# Remodelling a four-helix minibinder against an archaeal plasmid stabilization protein

## The surface and the starting design

The binder covers a mixed surface on its target, built from a loop-rich edge, a short helical stretch, two strand segments and the chain's tail. Greasy and aromatic side chains dominate it, with several lysines and one aspartate among them. The target is a plasmid stabilization system protein from Archaea, and the sequence modelled may be only one domain of it.

Structures and binding effects alike are computed here, not measured, and whether any of these designs binds in reality is unknown.

Target sequence: MIKPSKVKFISDELEKDFNSLKDDDFIKKAIIRAIQDLKENAFCGIQIPKKLFPKEYVQKYGIKNLWKYDLPKGWRLLYTVTAENEVELISAILEWFNHKDYERRFGY

Starting binder, 84 residues: MVTKEEFREAVKLAYDYRGMKGLEDVDELTEKVAEALGMTEKQAAIVVVELLDIVLKDPNKYKTAEEAYKDALELFDFVKKVKQ

The two are predicted to dock like this:
């Protein structure tokens, strides 16, 4: 299934973190590419089953679904998809981190 | 111990999910994989994410079913350490 979305960061703080990344940082370039892909298809990532939802995301953000987008060098970007209205989707970026921090987030 | 036959069923379920049209189907897939592998739903959820990484993003990672099953055994050993 392919559905376009608007892409947002879950908070102004996270957006400031993104903007503070240096333009030549591979992570900033990778997130920019992820945003482009999410705009074209909100479902381009891998959906994460509810049994694995980090409690912080549920308690703080009330997510109903969770997705991961694989970044280069073992990094991951997490996002959730919501409807803005009957037609438009929003992909809200929650976090990005390296492989080891991803495992800690999910309790592996 | 997960058998080759049980593993093949889990792979088939993940592959059939790829052709499904519903967004909520990943939790149904997880329930089916838990039953097929004799695992808890949380353990099966970890397996599902790994299977979907392969099926959707890297379908040519393994040249043989034997190679795939060998790596799967390592995953199953890891998953046994995960508590509910």
């Amino acid at each position: 299934m392919i559905k376009p979305s608007k892409v947002k960061f879950i908070s102004d703080e996270l957006e400031k973190d993104f903007n503070s990344l240096k333009d030549d940082d591979f992570i900033k370039k990778a997130i920019i590419r992820a945003i482009q892909d999410l705009k074209e298809n909100a479902f381009c990532g891998i959906q994460i089953p509810k049994k694995l939802f980090p409690k912080e995301y549920v308690q703080k953000y009330g997510i109903k679904n969770l997705w991961k987008y694989d970044l280069p060098k073992g990094w991951r970007l997490l996002y959730t998809v919501t409807a803005e209205n009957e037609v438009e989707l929003i992909s809200a970026i929650l976090e990005w981190f390296n492989h080891k921090d991803y495992e800690r987030r999910f309790g592996y | 111990m997960v058998t080759k036959e049980e593993f093949r069923e889990a792979v088939k379920l993940a592959y059939d999910y790829r052709g499904m049209k519903g967004l909520e189907d990943v939790d149904e897939l997880t329930e089916k994989v838990a039953e097929a592998l004799g695992m808890t739903e949380k353990q099966a959820a970890i397996v599902v994410v790994e299977l979907l990484d392969i099926v959707l993003k890297d379908p040519n990672k393994y040249k043989t079913a034997e190679e795939a099953y060998k790596d799967a055994l390592e995953l199953f050993d890891f998953v046994k350490k995960v508590k509910q």

Helix 3 of the binder carries most of the interface. Its A45 and I46 lie against the target's L52, with A45 also meeting P49 and I46 meeting Y108. Further along, V49 touches P49 and K68, D53 forms a salt bridge with K68 while sitting close to the like-charged D70, and L52 and L56 cover the target's I46. Helix 2 adds L23, V26 and D27, which reach the target's M1, F43, Q47, P49, K50 and W67. Helix 4 contributes F78, against Y108.

## D53W and F78W

Step 1 places tryptophan at two binder positions, D53W and F78W, and is predicted to destabilize the complex. D53 gives up its salt bridge with the target's K68, and W53 hydrogen-bonds to D70 instead. W78 loses the contact that F78 had with Y108. The lost charge pairing may matter, but the two mutations are not separated. The starting design remains the best design so far.

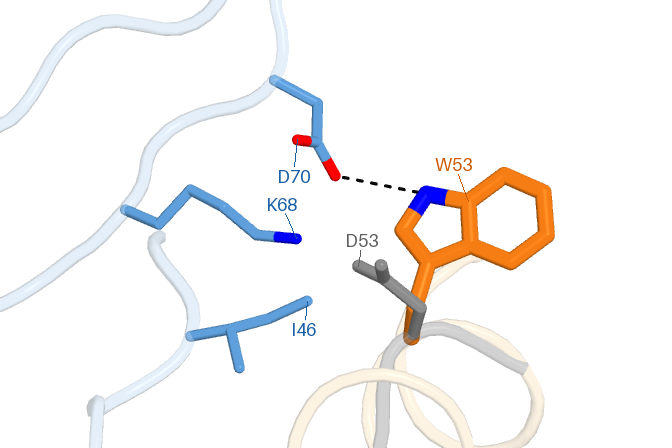
Close-up of D53W, with the old side chain gray, the new one orange and the target's I46, K68 and D70 blue. In every panel, a dashed line is a polar contact in that particular model; the text goes by what most predictions agree on, which may be fewer bonds.

## V48M and K57T

With V48M and K57T, both on helix 3, step 2 is also predicted to destabilize the complex. M48 rests more firmly against P49 than V48 did. K57, however, had reached the backbone of the target's C44 with a hydrogen bond and covered I46; T57 does neither, plausibly because it is shorter. F78 also loses Y108, despite new contacts from T30, E41 and K42. The pair is not carried forward, and its effect cannot be divided.

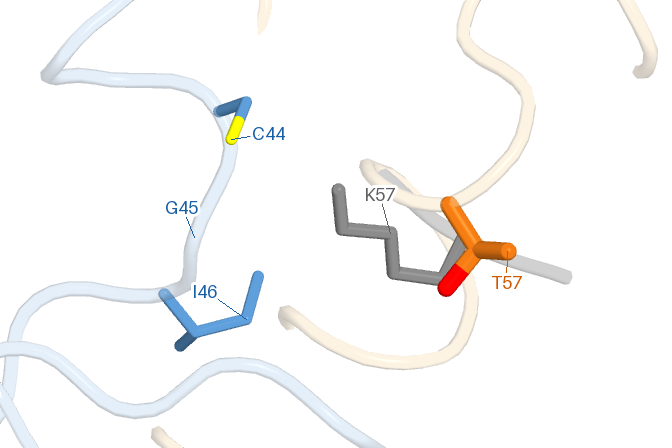
Close-up of K57T beside the target's C44, G45 and I46.

## G22E and D53T

Step 3 combines G22E, in the loop before helix 2, with D53T on helix 3, and is predicted to strongly stabilize the complex. E22 now lies against the target's M1. T53 replaces the salt bridge to K68 with a hydrogen bond, and no longer brings a negative charge near D70, which may relieve some repulsion. T30, V49 and E50 gain contacts with P49, I48 and Y108, while K57 loses I46. The share of each mutation is unknown, but together they become the best design so far.

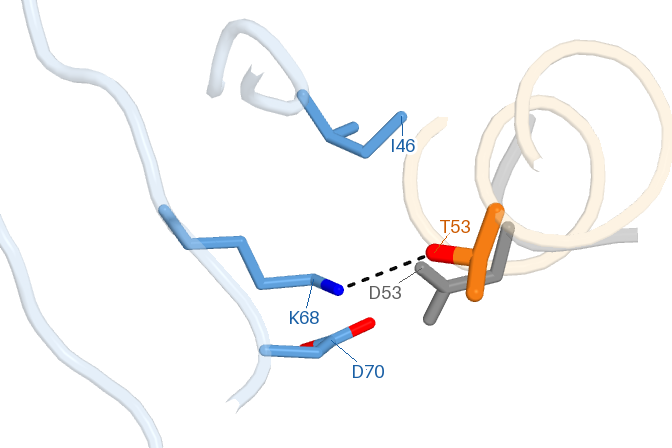
Close-up of D53T beside the target's I46, K68 and D70.

## E41W

The single mutation E41W, on helix 3, is predicted to strongly destabilize the complex. Both side chains lie against the target's K51, so contact alone does not account for the loss. A likely reason is charge: glutamate complements a lysine, and neutral tryptophan does not. E41 stays in the best design so far.

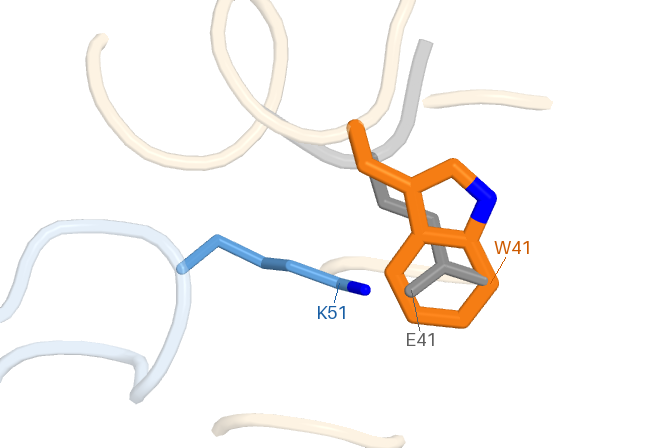
Close-up of E41W beside the target's K51.

## A45E

Step 5 tests A45E in the middle of helix 3, and the complex is predicted to be strongly destabilized. A45 is a small residue set against the target's P49 and L52. With E45 the modelling no longer settles on a reliable placement of the binder, so no new contacts can be read. Glutamate's size and charge probably suit this greasy spot poorly. Alanine is retained.

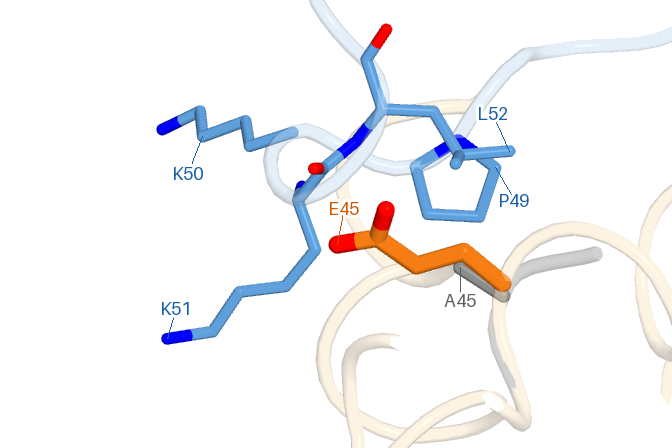
Close-up of A45E, the variant laid onto the earlier design's pose, with the target's P49, K50, K51 and L52.

## F78V

Shortening the helix 4 aromatic with F78V is predicted to destabilize the complex. In the best design so far F78 only grazes the target's Y108, and V78 does not reach it at all, as might be expected of a smaller side chain without a ring. T30 also loses its contact with P49. The design keeps F78.

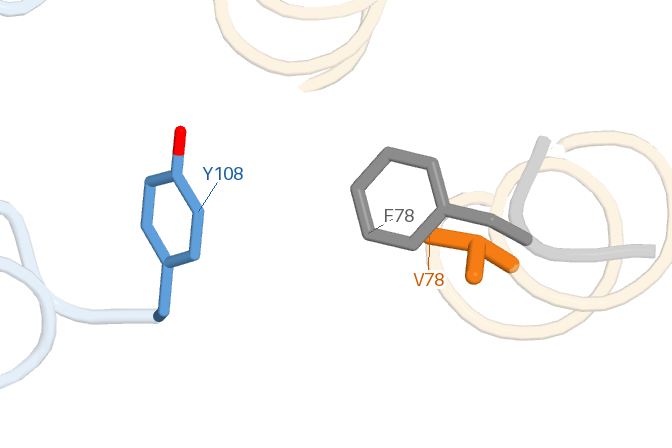
Close-up of F78V beside the target's Y108.

## L23W and V49A

Step 7 enlarges one residue and trims another, L23W on helix 2 and V49A on helix 3; together they are predicted to strongly destabilize the complex. W23 keeps W67 and touches Q47, but loses F43 and the backbone hydrogen bond to Q47. A49 loses the side-chain contacts of V49 with I48, P49 and K68, keeping only a backbone hydrogen bond to K68. New contacts from V48 and E50 do not compensate. Less greasy cover at position 49 may contribute, though the mutations are not isolated. Neither is kept.

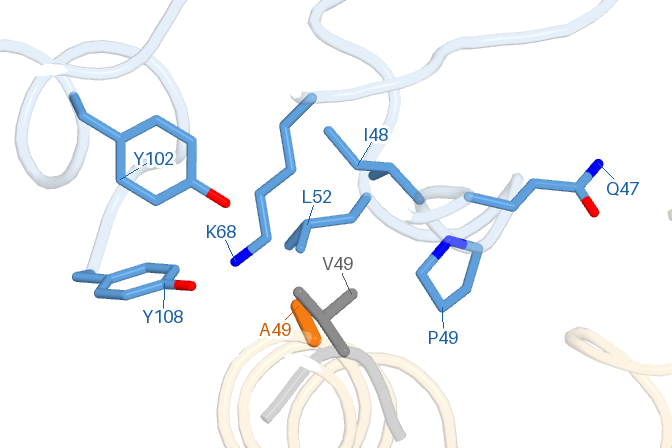
Close-up of V49A, with target residues including I48, P49, L52 and K68.

## A45Y

A45Y puts a large aromatic on helix 3 where alanine meets the target's P49 and L52, and is predicted to strongly destabilize the complex. Again the binder has no dependable modelled position, so the new contacts are unknown. Tyrosine is far bulkier than alanine, and a lack of room is the simplest inference. The best design so far is unchanged.

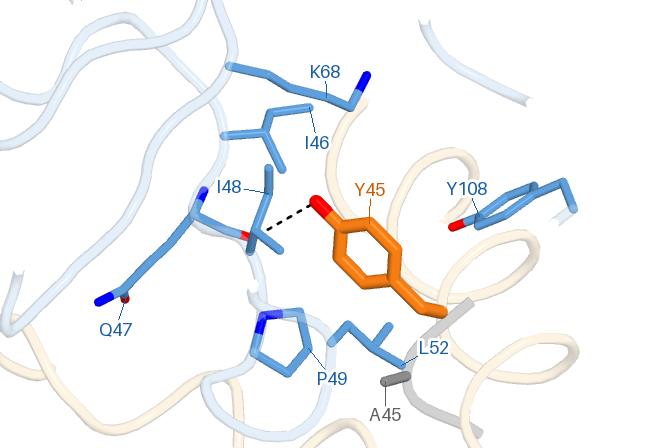
Close-up of A45Y, with target residues including P49, L52, K68 and Y108.

## I46L

On the neighbouring residue, I46L is predicted to stabilize the complex. I46 and L46 touch the same two target residues, L52 and Y108, and are equally greasy. The contacts therefore do not explain the gain; a slightly better fit of leucine's differently branched side chain is possible. L46 joins E22 and T53 in the best design so far.

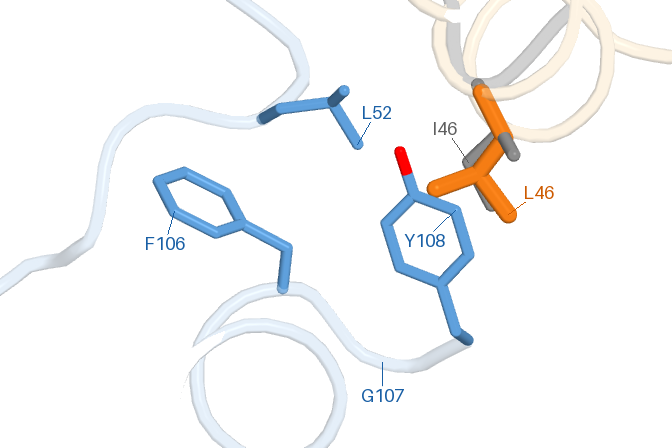
Close-up of I46L beside the target's L52, F106, G107 and Y108.

## D25N

D25N removes a negative charge from helix 2 and is predicted to leave the stability of the complex essentially unchanged. Neither D25 nor N25 makes a lasting contact with the target, which fits the flat result. The mutation is not adopted.

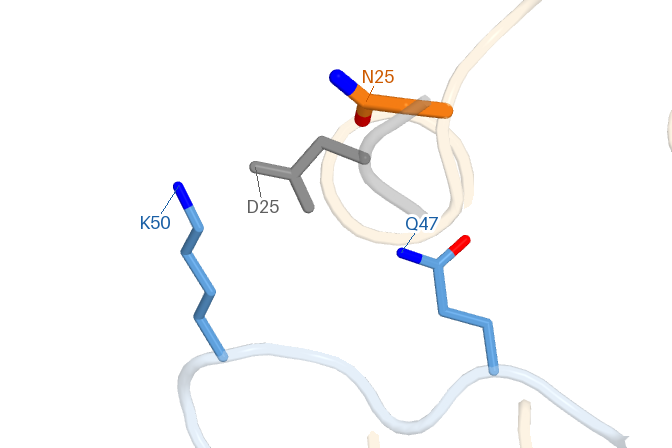
Close-up of D25N, with the target's Q47 and K50.

## A45R and L56F

Step 11 pairs A45R with L56F, both on helix 3, and is predicted to strongly destabilize the complex. Before the change, A45 meets P49 and L52 while L56 covers the target's I46. Afterwards the binder's placement is too uncertain to assign contacts to either new residue. Arginine's bulk and charge at position 45 are a plausible cause, but L56F is present too. Both are left out.

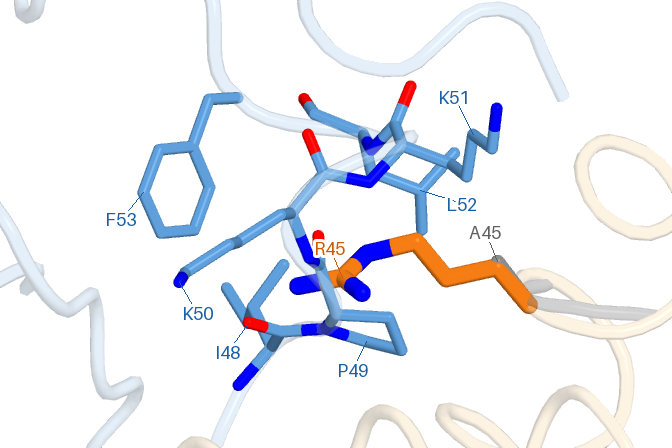
Close-up of A45R, the variant laid onto the earlier design's pose, with target residues including P49, K51 and L52.

## L23V

L23V, a modest trim on helix 2, is predicted to make almost no difference to the stability of the complex. L23 lies against the target's F43; V23 gives up that contact and makes a hydrogen bond to Q47 through its own backbone. The two changes may roughly offset each other. L23 stays.

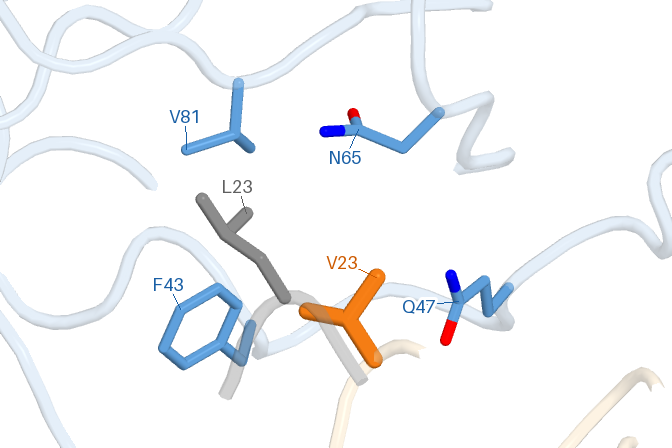
Close-up of L23V, with the target's F43, Q47, N65 and V81.

## A45P and L52M

The helix 3 pair A45P and L52M is predicted to destabilize the complex. P45 still rests against P49 and L52 and adds K51, so lost contact at that position is not the explanation. Proline disrupts the regular hydrogen bonding of a helix, which may be costly here. Meanwhile M52 only brushes the target's I46, which the binder's L52 had covered, and E41 gains a salt bridge with K51. The mutations cannot be judged separately, and the best design so far stands.

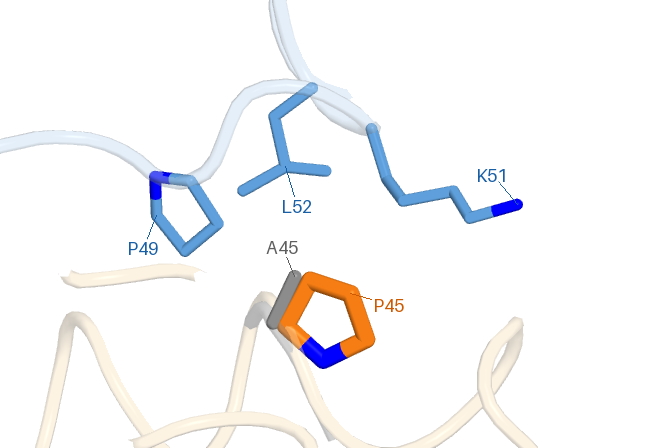
Close-up of A45P beside the target's P49, K51 and L52.

## K21M

In the loop before helix 2, K21M is predicted to leave the complex about as stable as before. K21 lies against the target's M1, whereas M21 merely skims it. That contact probably contributes little. Lysine remains.

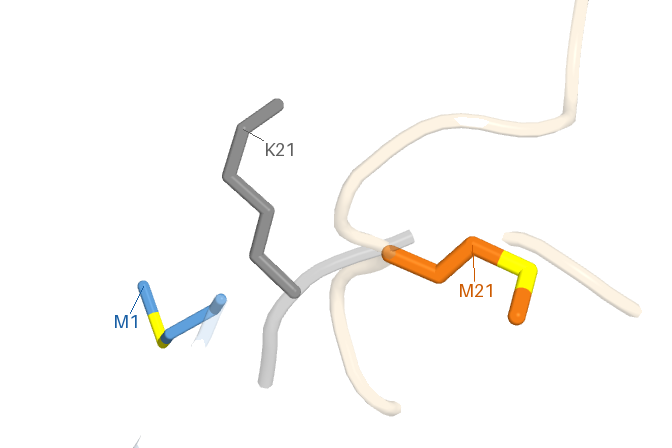
Close-up of K21M beside the target's M1.

## L46K

Step 15 returns to position 46 with L46K, which is predicted to destabilize the complex. K46 still touches L52 and Y108, and even gains a hydrogen bond to the backbone of G107, while E50 loses its contact with Y108. The likely cost is placing a charged group where a greasy one sat. L46 is kept.

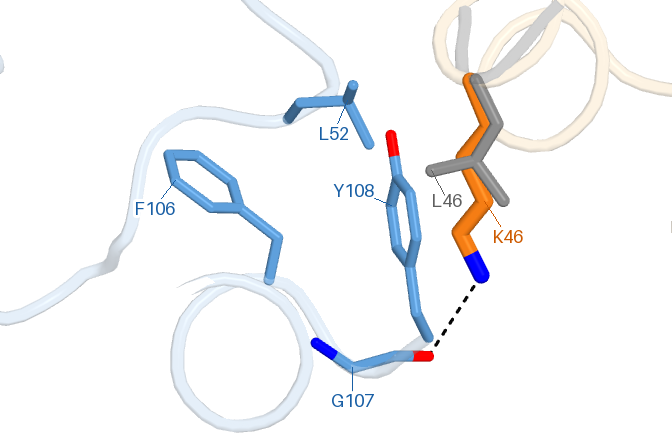
Close-up of L46K beside the target's L52, F106, G107 and Y108.

## L46S

L46S, at the same position, is predicted to strongly destabilize the complex. S46 hardly meets L52 and Y108, and V49, E50 and F78 lose contacts with I48 or Y108 as well. Serine is both small and polar, so it probably leaves this greasy patch poorly filled. The best design so far still carries leucine.

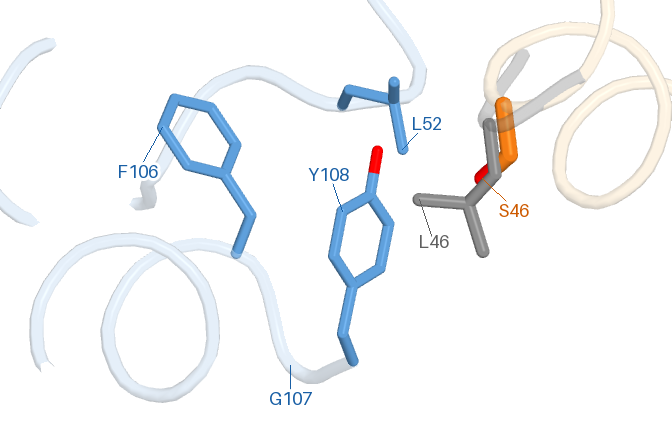
Close-up of L46S beside the target's L52, F106, G107 and Y108.

## L56R

Towards the end of helix 3, L56R is predicted to have no appreciable effect on the stability of the complex. R56 still covers the target's I46 and adds hydrogen bonds to the backbones of F43 and G45. These may make up for the loss of a purely greasy side chain. L56 is retained.

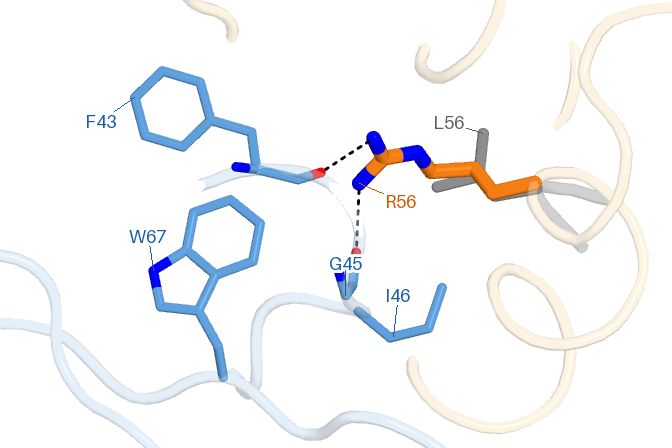
Close-up of L56R beside the target's F43, G45, I46 and W67.

## E24Q

E24Q neutralizes a charge on helix 2 and is predicted to leave the complex's stability much the same. Neither side chain has a stable contact with the target, so a small effect is unsurprising. The design keeps E24.

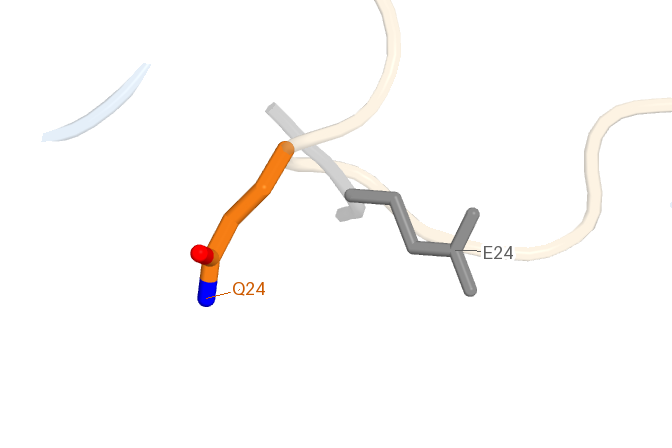
Close-up of E24Q, where no target residue is close enough to be drawn.

## E22R

E22R reverses the charge at the loop position changed in step 3, and is predicted to stabilize the complex. E22 had only a faint contact with the target's M1, and R22 has none that persists. The contacts do not explain this gain. R22 enters the best design so far.

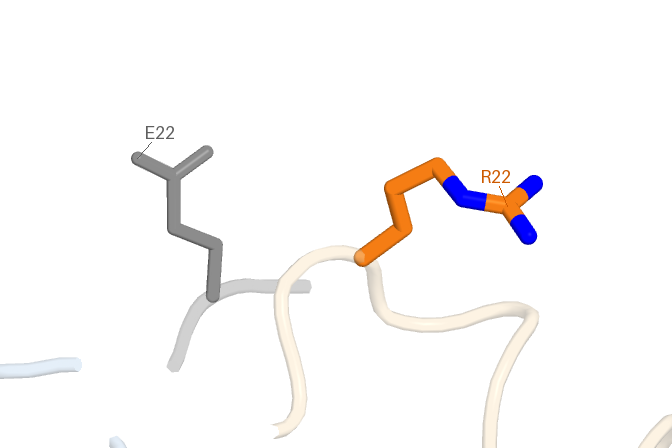
Close-up of E22R, the old binder laid onto the new pose, with no target residue close enough to be drawn.

## The overall best design

The overall best design is the one reached with E22R. It differs from the start by G22R, I46L and D53T, and is predicted to be strongly stabilized relative to it.

Final binder: MVTKEEFREAVKLAYDYRGMKRLEDVDELTEKVAEALGMTEKQAALVVVELLTIVLKDPNKYKTAEEAYKDALELFDFVKKVKQ

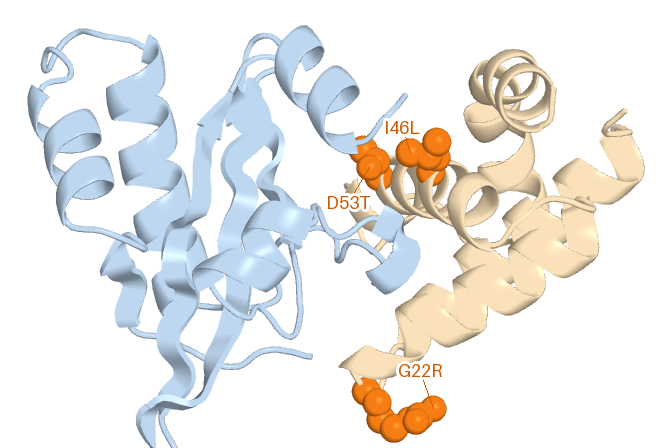
The whole final complex, target pale blue and binder pale orange, with the side chains that differ from the start as orange spheres.

## What this target wants from a binder

The predictions favor a helix that lays a small, greasy face over the target's P49, L52 and Y108. Position 45 is the strictest: alanine is preferred, and glutamate or tyrosine alone is strongly unfavorable. Arginine and proline also fared badly there, though each came with a second mutation. Next to it, position 46 wants a greasy side chain, with leucine ahead of isoleucine, lysine worse and serine much worse.

Around the target's lysines, charge and polarity deserve care. Glutamate at position 41 suits K51, and tryptophan does not replace it. Threonine at position 53 can hydrogen-bond to K68 without setting a negative charge beside D70, but its benefit was seen only together with G22E. Phenylalanine at position 78 is favored over valine, even though its contact with Y108 is light. Valine at position 49 appears useful, but its loss was tested only alongside L23W.

Other positions are more forgiving. Leucine or valine serves at 23, and leucine or arginine at 56, over the target's I46. Changes at 21, 24 and 25 matter little. At 22, arginine is preferred to glutamate for reasons the contacts do not show. V26 and D27 hold their places against Q47, P49 and K50 throughout, but were never varied, so their importance remains open.

Above all, the predictions advise against bulk or charge at position 45 and against polar replacements at 46. They also caution that keeping a contact, or adding a hydrogen bond, does not by itself make a mutation favorable.